# Antibody variants against an HTH arsR-type domain-containing protein

The target was an HTH arsR-type domain-containing protein from Bacteroidota.

Target sequence: MEVEKGKTAKYLREKLGGIPGQAKEQLKEFNQQKKKITEALKEEELTVKQLAEKLEMPSHEVMYYLSSLVKYGQVLVGDIDDMDEYYTYKLNK

Starting antibody Fv, numbered sequentially along each chain: VH: QVQLVQSGAEVKKPGASVKVSCKASGYTDDDYFIHWVRQAPGQGLEWMGRIFFFVGLTKYAPRLQDRVTMTRDTSTSTVYMELSSLRSEDTAVYYCARKVDPASMYWGQGTTVTVSS VL: DVVMTQSPLSLPVTLGQPASISCKSSQSLLKSKGRNYLNWFQQRPGQSPRRLIYEASKRASGVPDRFSGSGSGTDFTLKISRVEAEDVGVYYCMQLRQAPHTFGQGTRLEIK

Computed backbone of the complex, before any changes:
Amino acid sequence: MEVEKGKTAKYLREKLGGIPGQAKEQLKEFNQQKKKITEALKEEELTVKQLAEKLEMPSHEVMYYLSSLVKYGQVLVGDIDDMDEYYTYKLNK
Amino acid sequence: QVQLVQSGAEVKKPGASVKVSCKASGYTDDDYFIHWVRQAPGQGLEWMGRIFFFVGLTKYAPRLQDRVTMTRDTSTSTVYMELSSLRSEDTAVYYCARKVDPASMYWGQGTTVTVSS
Amino acid sequence: DVVMTQSPLSLPVTLGQPASISCKSSQSLLKSKGRNYLNWFQQRPGQSPRRLIYEASKRASGVPDRFSGSGSGTDFTLKISRVEAEDVGVYYCMQLRQAPHTFGQGTRLEIK
Repeated sequence: MEVEKGKTAKYLREKLGGIPGQAKEQLKEFNQQKKKITEALKEEELTVKQLAEKLEMPSHEVMYYLSSLVKYGQVLVGDIDDMDEYYTYKLNK
Repeated sequence: QVQLVQSGAEVKKPGASVKVSCKASGYTDDDYFIHWVRQAPGQGLEWMGRIFFFVGLTKYAPRLQDRVTMTRDTSTSTVYMELSSLRSEDTAVYYCARKVDPASMYWGQGTTVTVSS
Repeated sequence: DVVMTQSPLSLPVTLGQPASISCKSSQSLLKSKGRNYLNWFQQRPGQSPRRLIYEASKRASGVPDRFSGSGSGTDFTLKISRVEAEDVGVYYCMQLRQAPHTFGQGTRLEIK
């Protein structure tokens, strides 16, 4: 599935339907997916691609959950290689 | 195909500021850098800095770090470069550039900024 | 800052003949795994720059195979095996081993 830049949150709203009475279930699912990512990061710093492979989760979904984790300080941006221009991500301990 | 479209030419007086935009269009993820490079008339290329679009993390060339600010707007897929306290030496074409993968790099069309009294 | 020095700065070439541009860095551009943090760019008259070579020797997408890069550490070379009219422009090497990334002065290639 192709996802346009800046539309990760829009994609998930459309996918989940946005019905008001289901907001509690959507939050529980959101937190469960974030936990998969933080659990994977316990042992090592990983790139988006590595997380996607390890969790069998599409890269755009990994980025969606990572944006929340980084915004609220649970995950930090790690190392970069200037030639490849990919960051790793790590837990904020 | 990714395309980078920059804002139009600017004429400024010394001491003013300029803010140049660079909008990504086409299919892109937010996990990328935008670099800014400028070129004074008849001169070579000068790297100004980069911004990591996903979280807005920046790195500036030390010569410019007290005058340059790079920001982004995730809702419009746009990066901005603002240069303050303009001098005549800042007259240049300003380019944004992005790597899509190891073998592919895209450049904006350039924005001419002229600083004159 | 890493200083990048190109030679020659002006390179008139006859169509169909080879061209060679030297780029030297003030510091080694080698990093882990033996990778050289050097790119080559072409800027045709009136156009934005275009990357030709990355990692010193790897050809970017869409770049003809008459362009090749070589060298390691501090000494690098861009070669054009047979110059064509569309190759007119200015060529830059650039290091990205450390910030700030820095360019050479440029080599202006012209057809005699």

All structures and changes in binding described here were computed predictions, not measurements.

## 1. VH Y27H + VL L38T

VH Y27, in CDR-H1, had no consistent contact with the target, and VL L38, in CDR-L1, only grazed target M83. With histidine and threonine in their places, computed binding was essentially unchanged. VH H27 found no regular partner and VL T38 still grazed M83, suggesting that neither site contributed much. The starting design remained the parent.

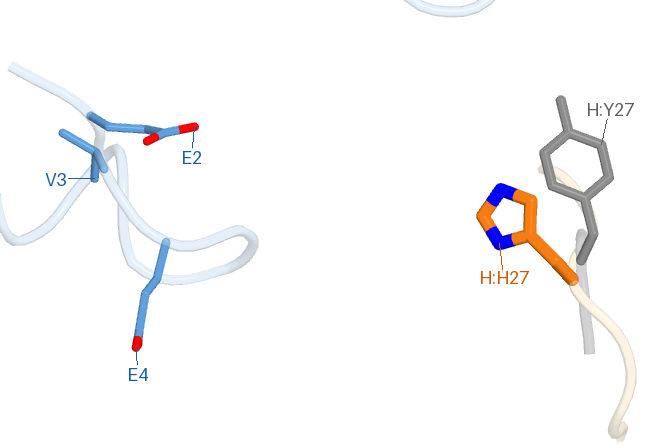
VH Y27H near target E2, V3 and E4, with the old side chain gray, the new one orange and target residues blue. The close-ups each come from a single predicted structure, whose polar contacts are dashed; some don't hold up in repeat predictions, and the text doesn't count them.

## 2. VH F52Y

VH F52, in CDR-H2, lay against target Y87, and the mutation added a hydroxyl to its ring. Predicted affinity increased, and this mutant became the parent. The tyrosine kept the contact with Y87 and formed a hydrogen bond to target Y89. The gain probably came from adding a polar interaction without giving up aromatic packing.

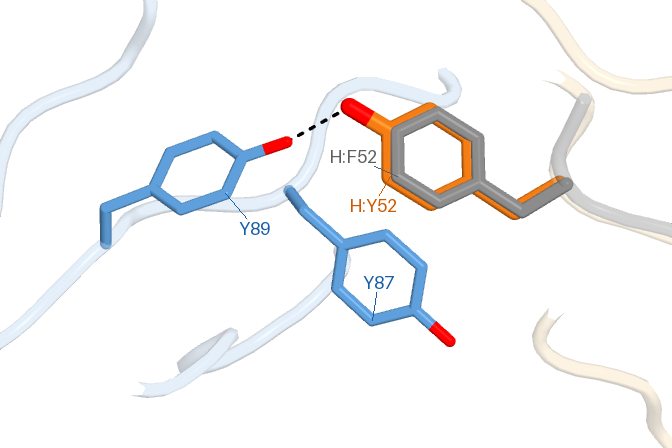
VH F52Y with target Y87 and Y89.

## 3. VL K33N

VL K33, a CDR-L1 lysine without a regular target partner, was replaced by neutral asparagine. The mutant scored level with the parent and was not kept. VL N33 brushed target D81, while VL H101 lost its packing against target D82. The lysine's charge appeared dispensable, despite the acidic residues nearby.

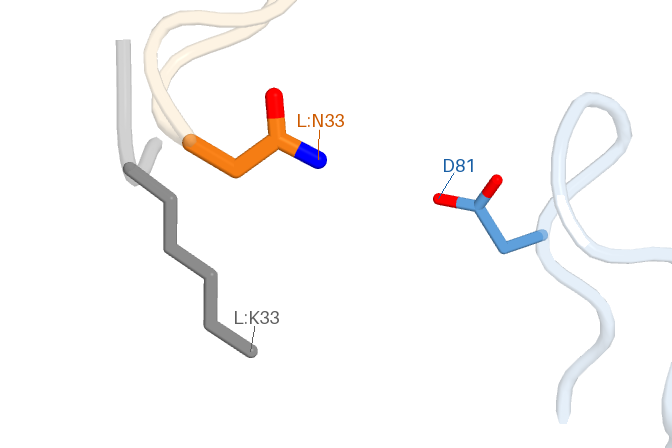
VL K33N beside target D81.

## 4. VL Y54I

The framework residue VL Y54 made only glancing contact with target M83. Changing it to isoleucine left predicted affinity about the same, and the parent was retained. The isoleucine met M83 just as lightly, so the ring seemed to add little here. Elsewhere, VH D29 and D31 came away from target M63 and V48, respectively, at no evident cost.

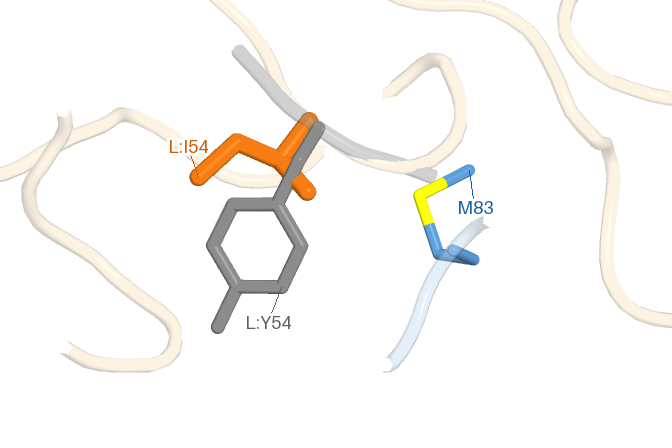
VL Y54I beside target M83.

## 5. VH Y52Q

VH Y52 rested on target Y87 and hydrogen-bonded to target Y89. With glutamine there, computed binding went down sharply. Glutamine preserved both interactions, but VH F54 lost target L66 amid other small rearrangements. A flexible amide probably could not replace the broad, rigid surface of the ring, even though it reached the same partners.

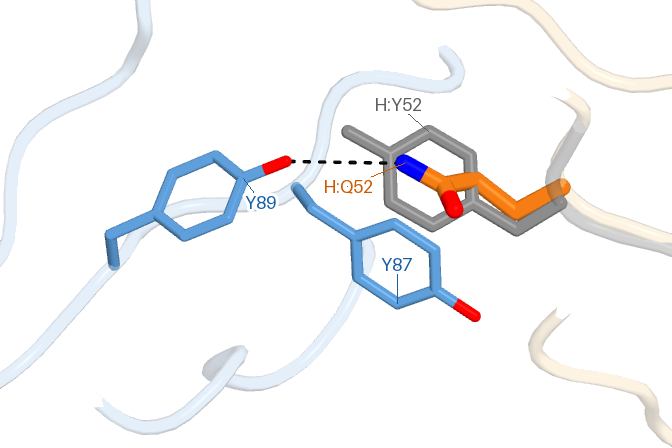
VH Y52Q with target Y87 and Y89.

## 6. VH Y52L + VH F54I

Two CDR-H2 rings became branched aliphatic side chains: VH Y52, which engaged target Y87 and Y89, and VH F54, which nestled against target M63, L66, S67 and Y89. The pair was predicted to destabilize the complex severely. VH L52 kept Y87 but lacked the hydrogen bond, VH I54 reached only M63, and the antibody shifted on the target. Lost aromatic surface was a likely cause, although this mutant could not separate the two mutations.

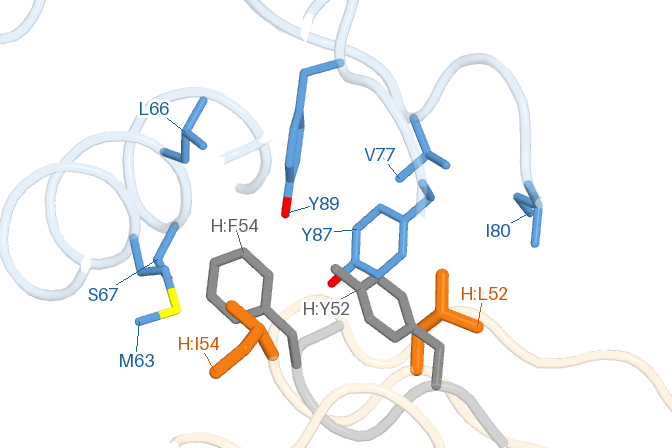
VH Y52L + VH F54I among target M63, L66, S67, Y87 and Y89.

## 7. VH Y52A

Alanine removed the ring and hydroxyl with which VH Y52 met target Y87 and Y89. The mutant scored below the parent. VH A52 still touched Y87, but the hydrogen bond disappeared, the antibody moved, and VH L57 lost its own contact with Y87. The penalty was milder than with glutamine, perhaps because alanine removed the ring without putting a polar amide in its place.

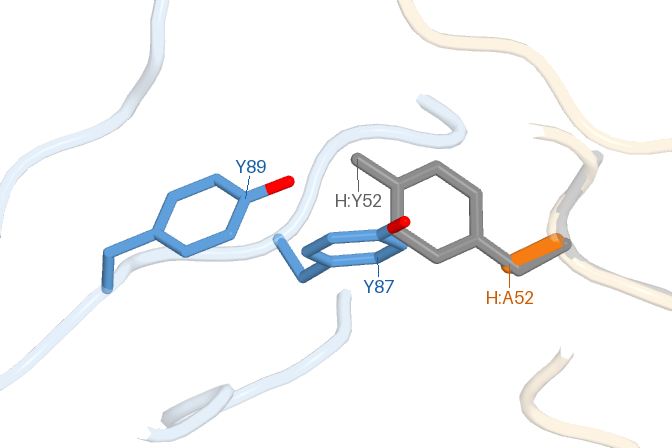
VH Y52A with target Y87 and Y89.

## 8. VH T28W

VH T28, in CDR-H1, made no lasting contact with the target. Enlarging it to tryptophan was expected neither to help nor to hurt, and the parent stayed. The indole found no lasting contact either, although VH L57 picked up target V77. Extra hydrophobic surface apparently offered little without a partner to cover it.

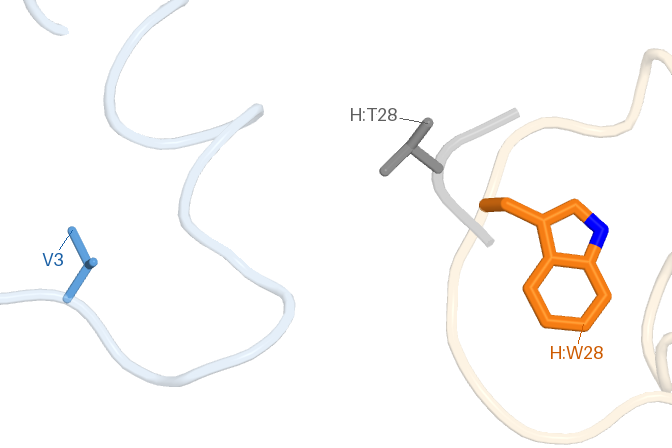
VH T28W near target V3.

## 9. VH F54Q

VH F54 spanned M63, L66 and S67 on a target helix and Y89 on a target strand. On its replacement by glutamine, predicted affinity decreased steeply. Only the M63 contact survived. Because this mutation came alone, it supported the idea that the phenyl ring mattered in its own right, probably by filling the space between helix and strand.

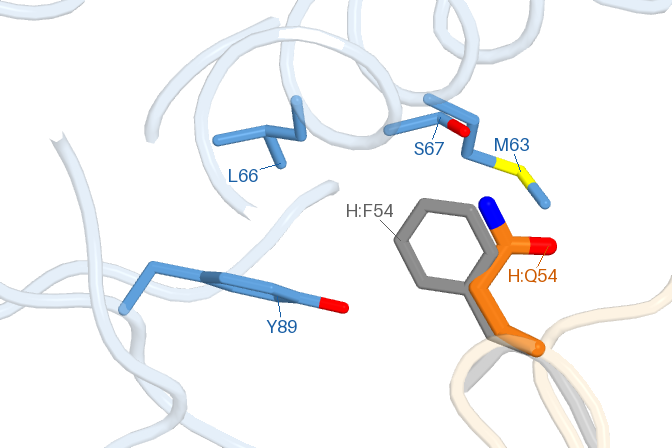
VH F54Q with target M63, L66, S67 and Y89.

## 10. VH Y27V + VH D30W

In CDR-H1, VH Y27 had no persistent target partner and VH D30 skimmed target M63. With valine and tryptophan substituted, computed binding held steady, and neither mutation was carried forward. VH V27 remained unengaged and VH W30 merely skimmed M63. VH D29 and D31 lost their respective contacts with target M63 and V48, again suggesting a tolerant edge of the interface.

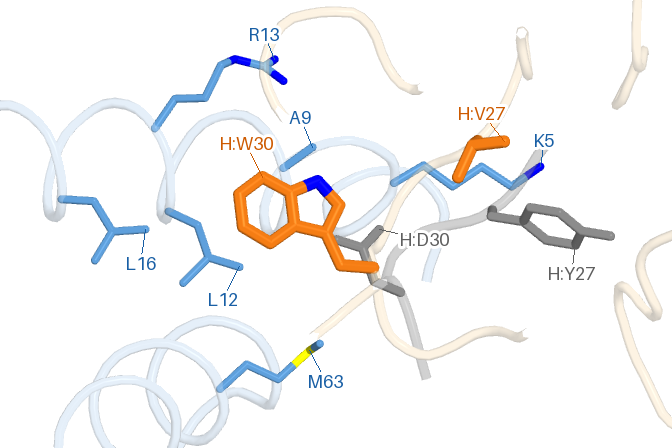
VH Y27V + VH D30W with target K5, A9, L12, R13, L16 and M63.

## 11. VH Y52D

VH Y52, the partner of target Y87 and Y89, was changed to aspartate. This was expected to hurt binding greatly. The short side chain touched Y87 but made no hydrogen bond to Y89, and VH K99 lost its bond to the backbone of target D84. Beyond the missing ring, the cost of stripping water from a carboxylate may explain why aspartate fared worse than alanine.

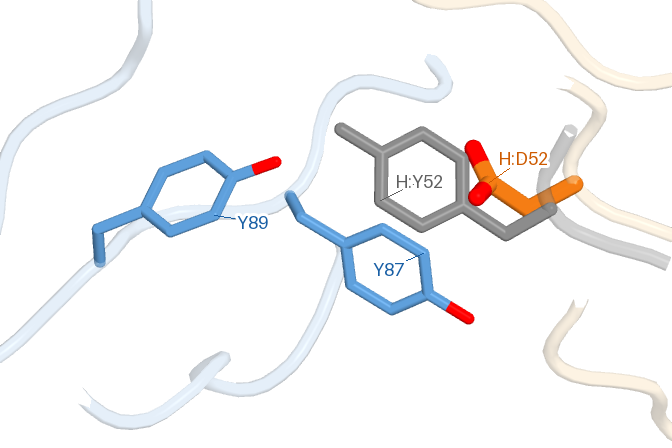
VH Y52D with target Y87 and Y89.

## 12. VH G26K

VH G26, in CDR-H1, did not reliably touch the target. A lysine there scored about the same as the parent and was not adopted. The new side chain formed no stable contact, consistent with a position outside the binding surface. Elsewhere, VL H101 gained a hydrogen bond to target D82, and VH D29 parted from target M63.

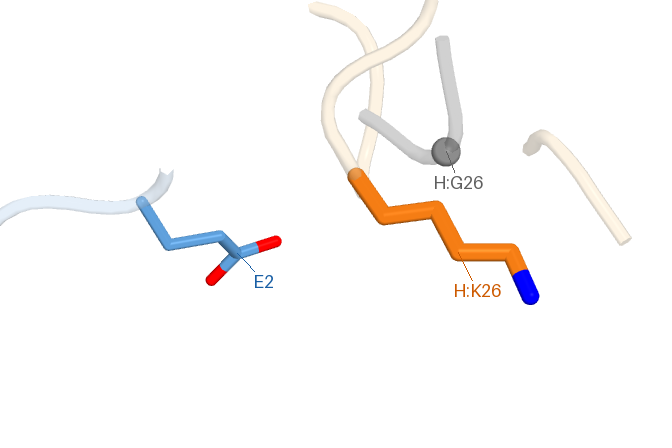
VH G26K near target E2.

## 13. VH K99L + VL L96V

In the parent, VH K99 of CDR-H3 lay along target D84 and E85 and hydrogen-bonded to the D84 backbone, while VL L96 of CDR-L3 pressed against target D82 and M83. Leucine and valine, respectively, were together predicted to stabilize the complex, and the mutant became the parent.

Both new residues kept the packing partners of the old, though the hydrogen bond was gone. In addition, VH F33 reached target Y86, VH R50 met target I80, and VL N39 met target M83. The shorter side chains may have let their neighbors settle closer, but neither mutation could be credited alone.

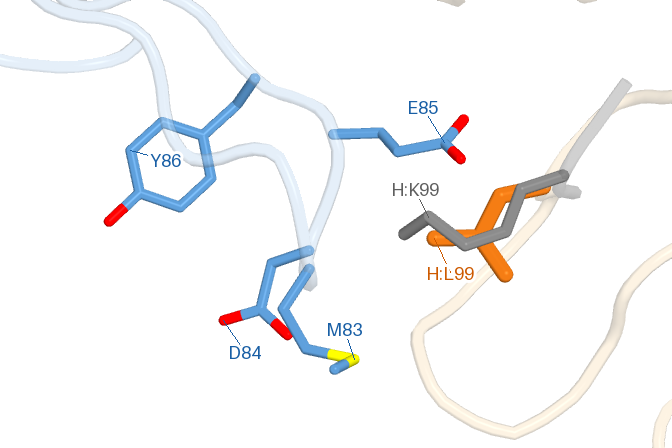
VH K99L with target M83, D84, E85 and Y86.

## 14. VH T28Q + VH F33Y

In the new parent, VH T28 hydrogen-bonded to target K5, and VH F33, also in CDR-H1, sat among target I80, E85, Y86 and Y87. The mutant carrying glutamine and tyrosine scored far below the parent. VH Q28 lost K5, VH Y33 kept the ring's partners, and VL N39 came away from target M83. Since position 28 had earlier tolerated tryptophan, a poorly accommodated hydroxyl at 33 was plausible, but the loss of K5 could also have contributed.

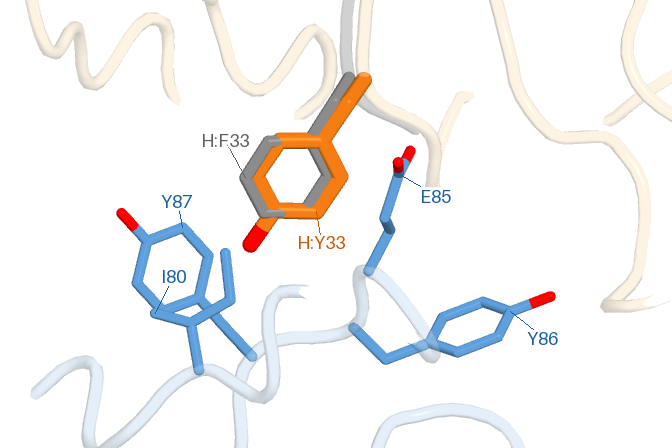
VH F33Y among target I80, E85, Y86 and Y87.

## 15. VL K31R

VL K31, in CDR-L1, lightly touched target I80, and arginine preserved its positive charge. Computed binding fell a long way. VL R31 had no consistent target contact, while VL E55 gained one with target M83. These small differences did not explain so large a drop.

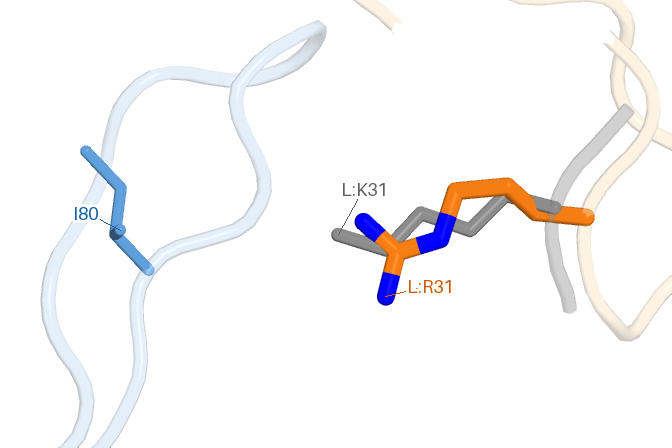
VL K31R beside target I80.

## 16. VH F54N

VH F54, still seated against target M63, L66, S67 and Y89, was changed to asparagine. The mutation was predicted to destabilize the complex strongly. VH N54 formed hydrogen bonds to S67 and Y89 but gave up the ring's packing. Such bonds largely replace ones already made with water, so they probably could not repay the loss of buried nonpolar surface.

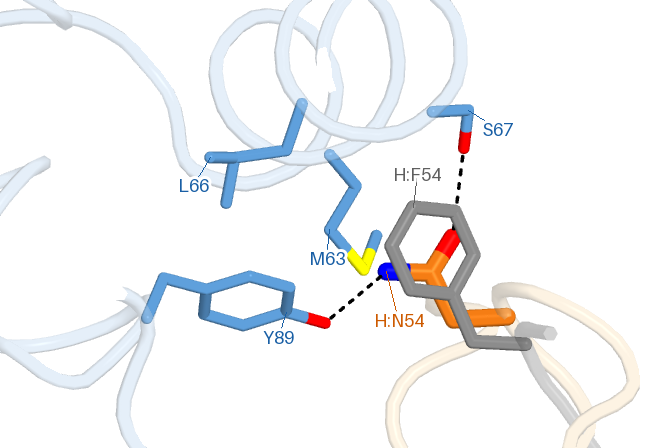
VH F54N with target M63, L66, S67 and Y89.

## 17. VH V55L

VH V55, in CDR-H2, made only marginal contact with target V77 in this parent. With leucine in its place, computed binding went up, and the mutation was carried forward. VH L55 packed against target Y89, joining VH Y52 and F54 around that ring. Its longer reach apparently outweighed the loss of VH R50 packing against target I80 and of the VL H101 hydrogen bond to target D82.

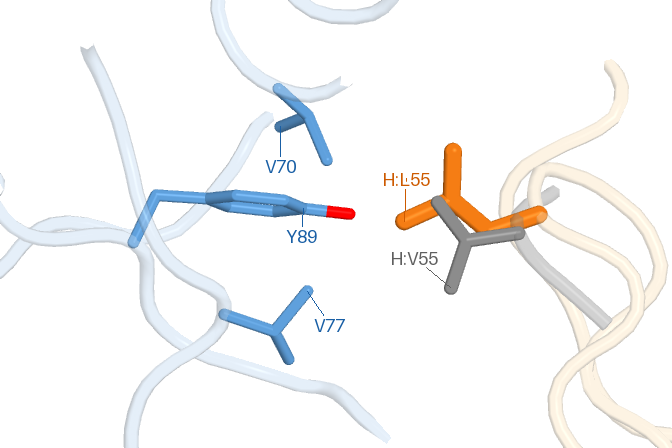
VH V55L with target V70, V77 and Y89.

## 18. VH L57V + VH L99H

VH L57, in CDR-H2, covered target V77 and Y87, while VH L99 lay against target D84 and E85. With valine and histidine at these sites, predicted affinity decreased greatly, and the parent was retained. VH V57 kept only Y87, and VH H99 hydrogen-bonded to E85 but lost D84. VH F33 also lost target Y86, and VL N39 lost target M83. Looser packing was the likely cause, though either mutation or both could have been responsible.

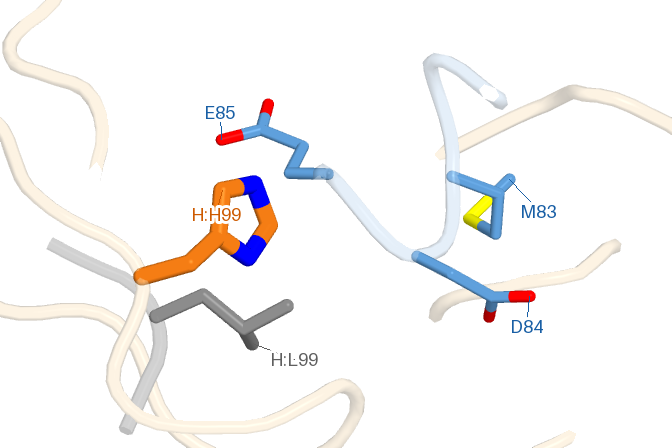
VH L99H with target M83, D84 and E85.

## The resulting design and what the target favors

The best design was mutant 17, which carried VH F52Y + VH V55L + VH K99L + VL L96V. It had a confidently modelled interface and predicted binding far above that of the start.

Final sequence: VH: QVQLVQSGAEVKKPGASVKVSCKASGYTDDDYFIHWVRQAPGQGLEWMGRIYFFLGLTKYAPRLQDRVTMTRDTSTSTVYMELSSLRSEDTAVYYCARLVDPASMYWGQGTTVTVSS VL: DVVMTQSPLSLPVTLGQPASISCKSSQSLLKSKGRNYLNWFQQRPGQSPRRLIYEASKRASGVPDRFSGSGSGTDFTLKISRVEAEDVGVYYCMQVRQAPHTFGQGTRLEIK

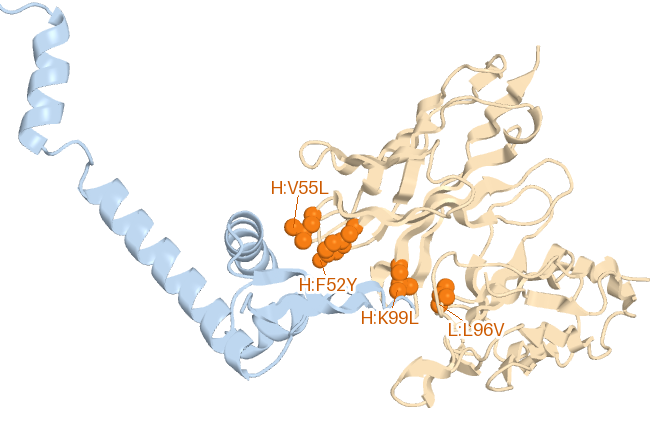
The whole final complex, with the target pale blue, the antibody pale orange and side chains that differ from the start as orange spheres.

The predictions favored an aromatic and aliphatic CDR-H2 against target M63, L66, S67, Y87 and Y89. VH 52 did best as tyrosine, combining a ring with a hydrogen bond, VH 54 as phenylalanine, and VH 55 as leucine. VH F33 and L57 extended this surface over the target strands and appeared worth keeping, although each was changed only alongside another mutation.

Around target D81 to E85, the predictions favored VH L99 paired with VL V96. The modelled interface also held salt bridges from VH R50 and VL R35 and hydrogen bonds from VH H35 and VL Y37, none of them tested by mutation. Lysine was preferred to arginine at VL 31, for unclear reasons.

Added bulk at VH 26, 28 or 30 brought no computed benefit. The changes most clearly disfavored were those that replaced the rings at VH 52 and 54 with smaller side chains, even ones able to hydrogen-bond to the target.